User: The target is a CSD domain-containing protein from Candidatus Lokiarchaeota.

Target sequence: MVLKVVKGTVKWFNSRKGFGFINSEEGNDVFVHYTALSGGEDEYLTLNENDKVEFDVTEGQKGPQASNVVVTEKAPPQFGSYNHGGGGGGGRRNRY

Starting minibinder: GREEIERAAREVLEEIRRLFEAAGLSDSVVYYYYEIFLDYQKDVENPDYSERELRLDYEDLKQMKRQLEEYLRRNQ

Computed backbone of the complex, before any changes:
């Protein structure tokens, strides 16, 4: 199954819960779960609002969602207060 | 106390549920928001959740309500 690589900007990501949305360059919102982040399950991976990303879109049961998400440009540090805890300081994350 | 924050969180959950009732669940982005809402509802209804966790959930719910409202406004 060939998927289109898409560019986007993180709209919001709840690092405590491990999910959020990416606004694609095509203008639509795409759901992202932390398990879609590159680096695998052995790392506490997160996204920040306004991070630039590249990702594949896959068809989930509930609609399109992001996969193989790679951060290509990190948001400036002065916006880090939008997320609770920042990187490795998150709360509980369920595996999905 | 915990009872106060639980009541506040339940009020926001009710407000969010009304948004789903008005919008319907046919839009896939809205449906993802609905599943997130169900997870928060389960947390708020869990008597073992601490006051601290409920306060964090309450802030999350308020933010999610704003994000869902913005999405609906843009796409309705």
């Amino acid at each position: 199954m060939v998927l289109k690589v898409v560019k986007g900007t993180v709209k919001w990501f709840n690092s405590r819960k491990g999910f959020g949305f990416i606004n694609s360059e095509e203008g639509n919102d795409v759901f992202v779960h932390y398990t879609a982040l590159s680096g695998g399950e052995d790392e506490y991976l997160t996204l920040n609002e306004n991070d630039k990303v590249e990702f594949d879109v896959t068809e989930g049961q509930k609609g399109p969602q992001a996969s193989n998400v790679v951060v290509t440009e990190k948001a400036p540090p002065q916006f880090g207060s939008y997320n609770h805890g920042g990187g490795g300081g998150g709360g509980r994350r369920n595996r999905y | 106390g915990r009872e106060e924050i639980e009541r506040a969180a339940r009020e926001v959950l009710e407000e969010i549920r009304r948004l789903f009732e008005a919008a319907g669940l046919s839009d896939s982005v809205v449906y993802y928001y609905y599943e997130i809402f169900l997870d928060y509802q389960k947390d708020v209804e869990n008597p073992d959740y601490s006051e601290r966790e409920l306060r964090l959930d309450y802030e999350d719910l308020k933010q999610m309500k704003r994000q869902l409202e913005e999405y609906l406004r843009r796409n309705q």

Model: Every structure and every change in binding here is a prediction, not a measurement.

User: Is L56Q/Q67Y/R74K favourable or unfavourable for binding?

Model: Neither; it is predicted to be neutral, so the starting sequence remains the working design. On the binder's third helix, Gln56 still rests against target Arg16 but loses Leu56's backbone hydrogen bond to it. Tyr67 lies against target Trp12, as Gln67 did. Lys74 gives up both Arg74's salt bridge to target Asp29 and its closeness to the like-charged target Lys11, changes that may offset each other.

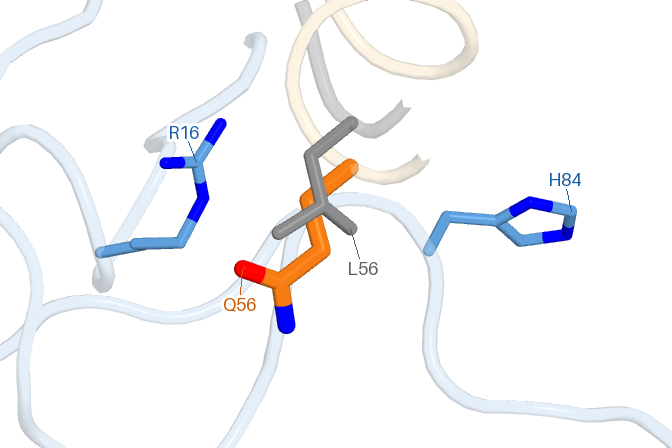
L56Q beside target Arg16, with the old side chain in gray, the new one in orange and target residues in blue. In every panel, a dashed line is a polar contact in that particular model; only those that persist from model to model count as bonds in the text.

User: Might V29F/D57Q be expected to bind more poorly?

Model: Yes, far poorer binding is expected, and the mutant is dropped. Binder Val29 had nestled against target Phe21 and Asp29, while binder Asp57 paired with target Arg16 and Lys17. The mutant cannot be placed reliably, so crowding by the new ring and loss of charge pairing are only possible explanations.

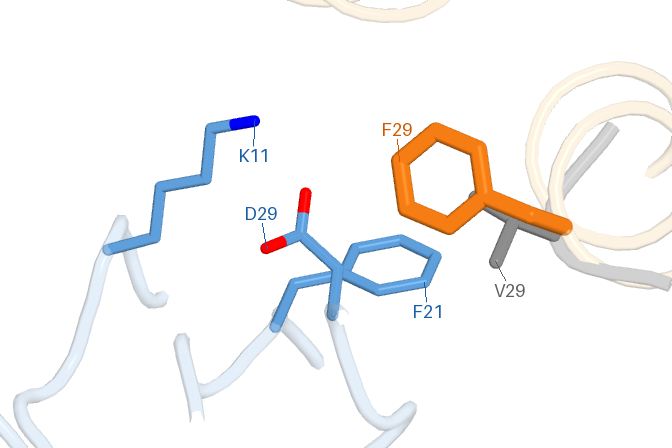
V29F near target Lys11, Phe21 and Asp29.

User: Relative to the working design, is E6V/Y32R a tighter or a looser binder?

Model: Neither; predicted affinity is about the same, and the edits are not kept. Binder position 6, on the first helix, makes no lasting target contact. On the second helix, Arg32 keeps Tyr32's packing against target Phe21, Phe31 and Lys62, and trades a hydrogen bond to the target's Gly63 backbone for bonds to its Lys62 backbone and Gln65. Arginine's long chain and flat tip can apparently stand in for the ring.

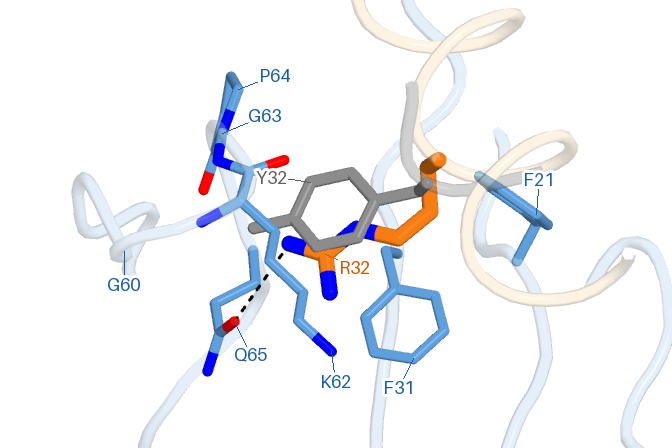
Y32R among target Phe21, Phe31, Lys62, Gly63 and Gln65.

User: Does Y40L/L56Q favour or disfavour binding?

Model: It is predicted to be unfavourable, so the working design stands. Binder Tyr40, on the second helix, hydrogen-bonded to target Asn14 and leaned on Lys17, whereas Leu40 only grazes target Arg16 and Lys17. Gln56 again loses the backbone bond to target Arg16. Because L56Q also appears in a neutral mutant, suspicion falls on losing tyrosine's reach and hydroxyl, though Y40L is not tested alone.

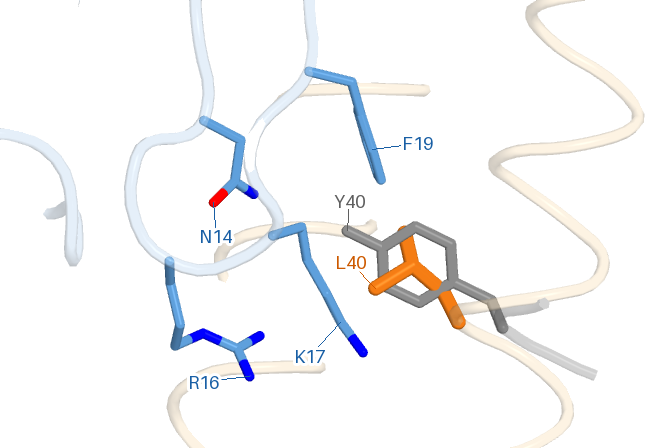
Y40L beside target Asn14, Arg16 and Lys17.

User: Would you expect D43E/Q67R to weaken binding?

Model: No; it is predicted to bind better and becomes the working design. Binder Glu43 keeps Asp43's salt bridge to target Lys17, and Arg67 takes over Gln67's place against target Trp12. A longer acid may reach lysine more comfortably, and arginine often stacks well on tryptophan. Still, the contacts don't clearly explain the gain, particularly as binder Asp57 and Arg74 lose their salt bridges to target Lys17 and Asp29, respectively.

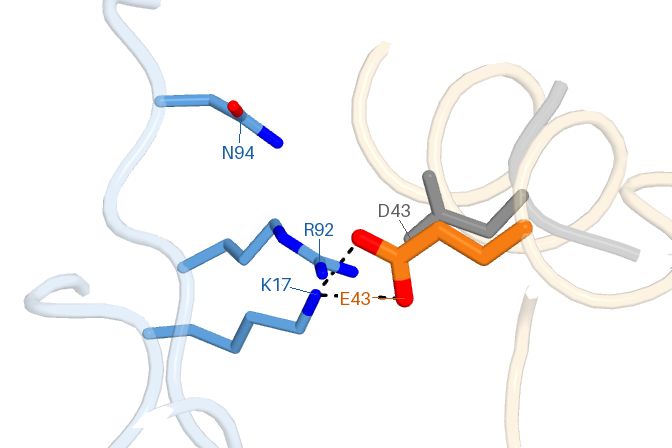
D43E near target Lys17, Arg92 and Asn94.

User: Is Y49I/D57A/R67L tighter or looser than this new working design?

Model: Much looser in the prediction, so it is set aside. In the binder's loop, Ile49 loses Tyr49's hydrogen bond to target Arg92. Ala57 cannot keep Asp57's salt bridge to target Arg16. Leu67 still meets target Trp12, but the binder shifts and its Tyr33 loses hold of that tryptophan. Any of these losses could contribute.

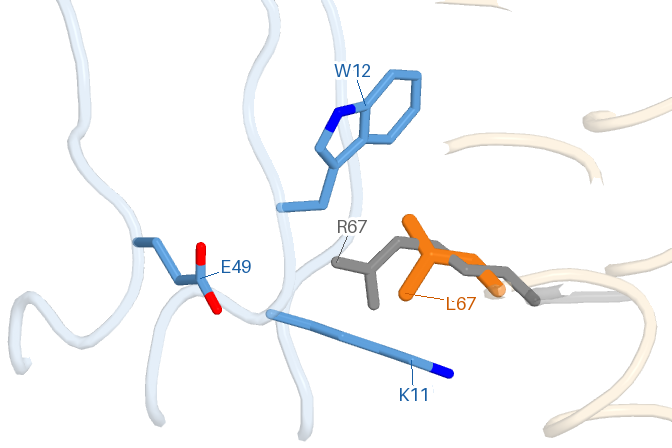
R67L near target Lys11, Trp12 and Glu49.

User: State whether Y32H/E35V/E53N is favourable or unfavourable.

Model: Strongly unfavourable, as modelled, and nothing carries forward. Binder His32 touches target Phe31 and Lys62 but loses Tyr32's contacts with target Phe21 and Gly63, including the backbone hydrogen bond. Val35 sits against target Lys62 as Glu35 did, and binder position 53 has no stable contact before or after. Histidine may be too short to span this patch, although the edits are not separated.

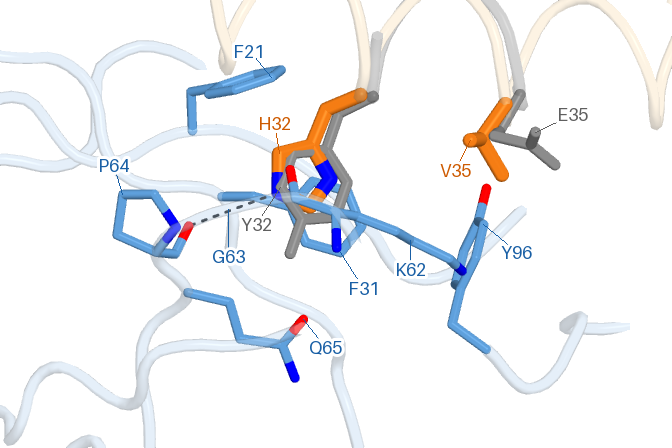
Y32H and E35V with target Phe21, Phe31, Lys62 and Gly63.

User: Might V29A/E43D/E53N bind the target less well?

Model: Yes, poorer binding is expected, and the working design is unchanged. Binder Ala29 still reaches target Phe21 but loses valine's contact with target Asp29. Asp43 undoes an adopted edit while keeping the salt bridge to target Lys17, and Asn53 remains unengaged. Thinner packing, the shorter acid or both could account for the decline.

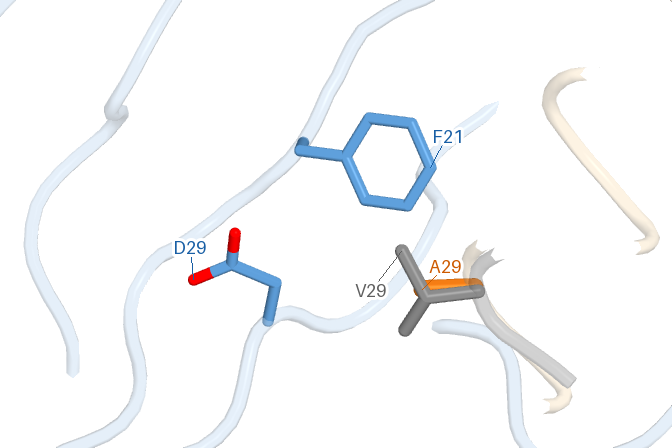
V29A beside target Phe21 and Asp29.

User: Does Y32F/E35R/E53V bind more tightly or more loosely than the working design?

Model: More loosely, by prediction, so it is not adopted. Binder Phe32 preserves the ring's packing and also touches target Gln65, but without a hydroxyl it loses the bond to the target's Gly63 backbone. Arg35 puts a positive charge beside target Lys62, where an acid had been, and Val53 just brushes target Arg16. The missing bond and charge repulsion are both plausible costs.

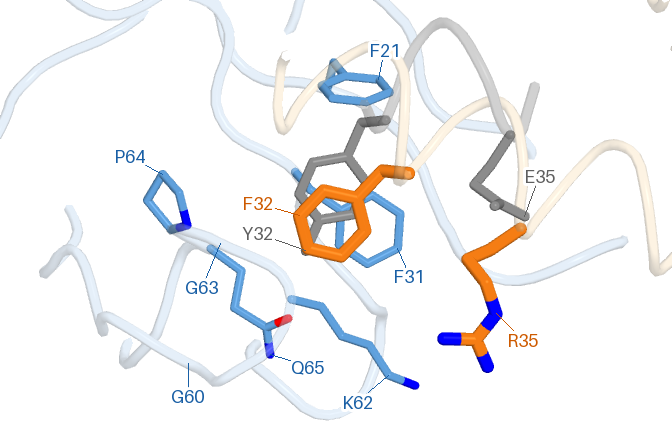
Y32F and E35R near target Phe31, Lys62, Gly63 and Gln65.

User: Is Y40E/D57E/Y71L good or bad for binding?

Model: It is computed to be very unfavourable and is discarded. Binder Glu40 replaces Tyr40's hydrogen bond to target Asn14 and packing on Lys17 with a salt bridge to that lysine. Glu57 pairs with target Lys17 as well as Arg16, while Leu71 retains little of Tyr71's contact with target Asp29. The binder shifts, breaking its Glu43 bridge to target Lys17 and its Tyr32 bond to target Gly63. Extra charge pairs seem not to compensate for the disturbed fit.

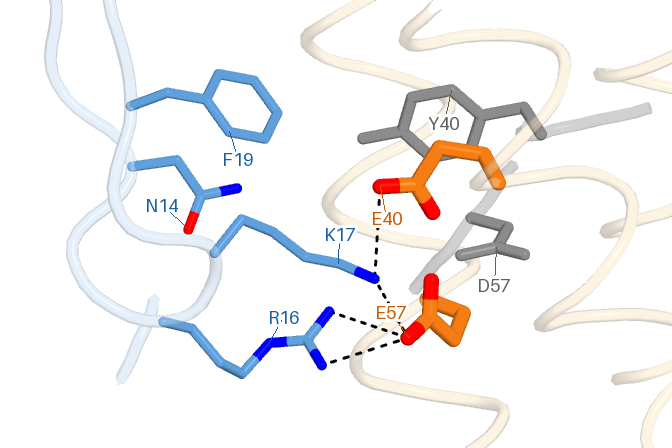
Y40E and D57E around target Asn14, Arg16 and Lys17.

User: Should poorer binding be expected from Y32R/Y33W/D60H?

Model: Yes, predicted binding is far poorer, so the working design stays. No dependable bound arrangement emerges, leaving the new contacts unknown. Binder Tyr33 had touched target Trp12 and Phe21 and hydrogen-bonded to the tryptophan, while binder Asp60 bonded to target Asn14 and paired with Arg16. Since Y32R is tolerated in an earlier mutant, added bulk at 33 or lost charge at 60 seems the likelier cause.

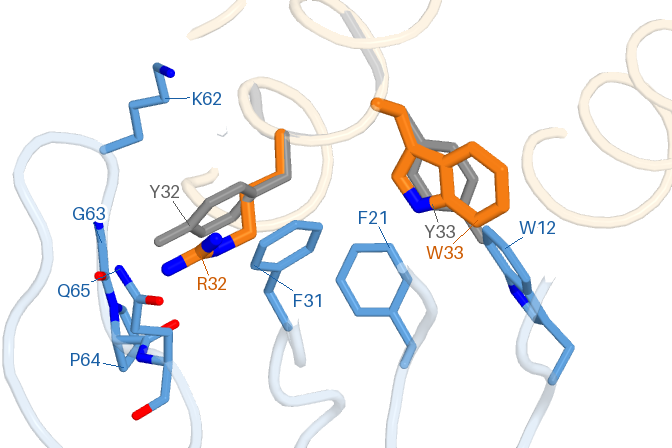
Y32R and Y33W laid onto the working design's pose, near target Trp12, Phe21 and Phe31.

User: Compared with the working design, is V29R/R52K tighter or looser?

Model: It is predicted to be looser and is left behind. Binder Arg29 keeps valine's contacts with target Phe21 and Asp29 and adds a hydrogen bond to the latter's backbone. Lys52 loses only Arg52's faint touch on target Gly90. These contacts don't explain the result.

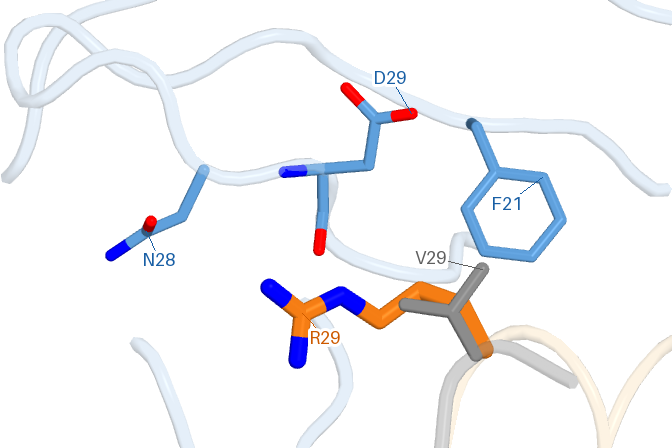
V29R near target Phe21, Asn28 and Asp29.

User: Is E35F/Y71F favourable or unfavourable?

Model: Neither; it looks neutral in the prediction and is not retained. Binder Phe35 lies against target Lys62 as Glu35 did, and Phe71 keeps Tyr71's contact with target Asp29. This suggests that neither the acid at 35 nor the hydroxyl at 71 is essential in this design.

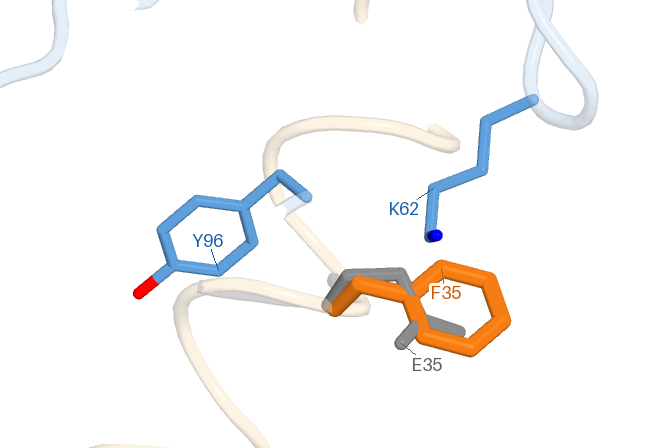
E35F beside target Lys62 and Tyr96.

User: Might Y32R/E35D/D39M be a poorer binder?

Model: No; it is expected to bind better and becomes the working design. Like Tyr32, binder Arg32 covers target Phe21, Phe31 and Lys62 and bonds to the Gly63 backbone, and it adds a hydrogen bond to target Gln65. Asp35 gains a salt bridge to target Lys62 and a hydrogen bond to target Tyr96. Met39 settles against target Lys17 and Tyr96, where Asp39 had no lasting contact.

Binder Tyr33 loses its hydrogen bond to target Trp12, and Val29 its contact with target Asp29, but the gains apparently outweigh this. Y32R is neutral alongside E6V, so the benefit may depend on the other edits or on the combination.

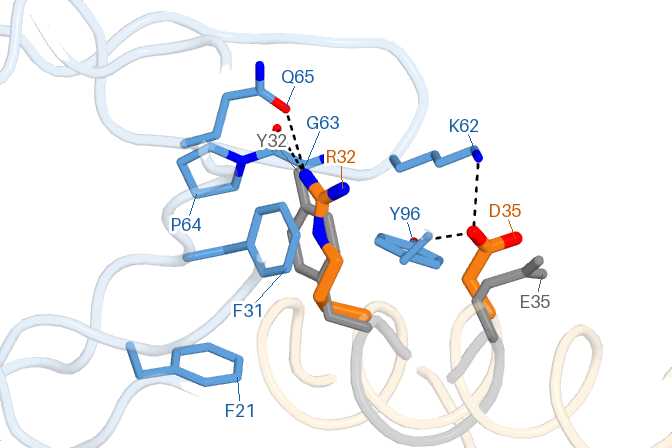
Y32R and E35D among target Phe21, Phe31, Lys62, Gln65 and Tyr96.

User: Against that working design, is I36M/R74E tighter or looser?

Model: Neither; modelled affinity is similar, so neither edit is taken up. Binder Ile36 touched target Phe19 and Tyr96, whereas Met36 leaves Tyr96 and spreads across target Trp12, Phe19, Phe21 and Phe31. Glu74 turns a like-charge encounter with target Lys11 into a salt bridge. Both look helpful, so the contacts leave the lack of gain unexplained.

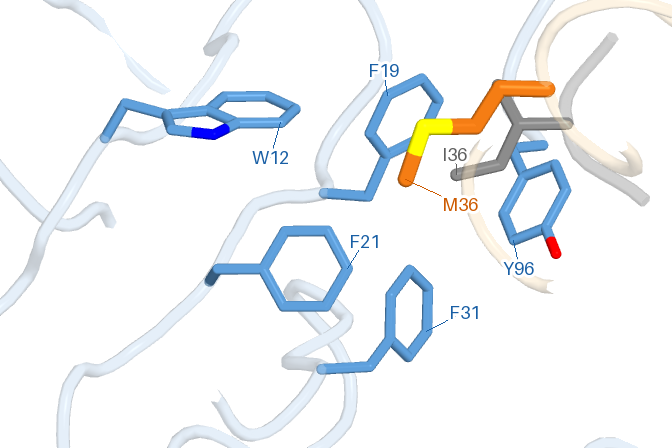
I36M among target Trp12, Phe19, Phe21, Phe31 and Tyr96.

User: Does I5A/Q63E/M64L help or hinder binding?

Model: Neither; the computed effect is neutral, and the working design holds. None of the original residues steadily touches the target, and of the replacements only Leu64 skims target Trp12. Elsewhere, binder Tyr33 regains its bond to that tryptophan and Arg67 pairs with target Glu49, while binder Ser28 leaves target Pro64. The edits probably lie too far from the main interface to matter much.

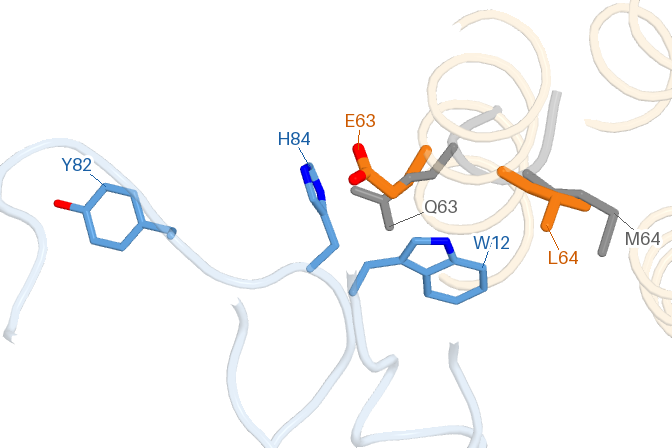
Q63E and M64L near target Trp12, Tyr82 and His84.

User: Which design is best overall?

Model: The one carrying Y32R/E35D/D39M/D43E/Q67R. It is predicted to bind far better than the start, with a confidently modelled interface.

Final sequence: GREEIERAAREVLEEIRRLFEAAGLSDSVVYRYYDIFLMYQKEVENPDYSERELRLDYEDLKQMKRRLEEYLRRNQ

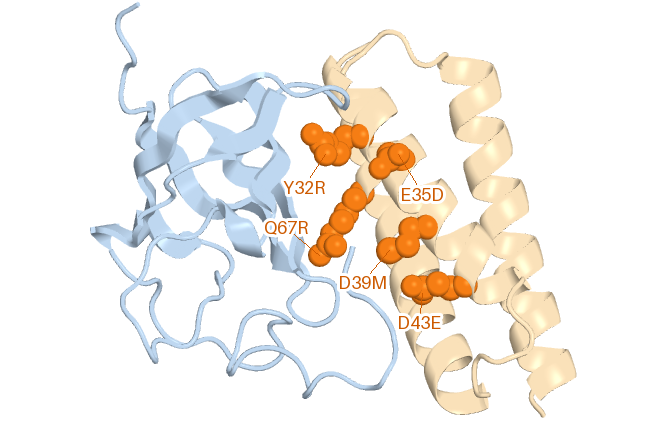
The whole final complex, with the target in pale blue, the binder in pale orange and side chains that differ from the start as orange spheres.

User: What does this target want from a binder?

Model: The predictions favour a helix that covers the aromatic residues on the target's strands. On the binder, that means valine at 29, tyrosine at 33, isoleucine or methionine at 36, and tyrosine or arginine at 32, both able to span target Phe21 and Phe31 and hydrogen-bond to the neighbouring loop. Asp35 and Met39, adopted with Arg32, extend the contact to target Tyr96, while Arg67, adopted with Glu43, flanks target Trp12.

They also favour acids facing the target's basic loops: binder Asp35 at target Lys62, Glu43 at target Lys17, and Asp57 and Asp60 at target Arg16. Tyrosine at binder position 40 and an aromatic ring at 71 appear worth keeping.

Mutants are predicted to bind worse when they replace binder Val29, Tyr33 or Tyr40, put histidine or phenylalanine at 32, place arginine at 35, or remove the acid at 57 or 60. Each of these edits comes with others, so the warnings about individual positions remain inferences.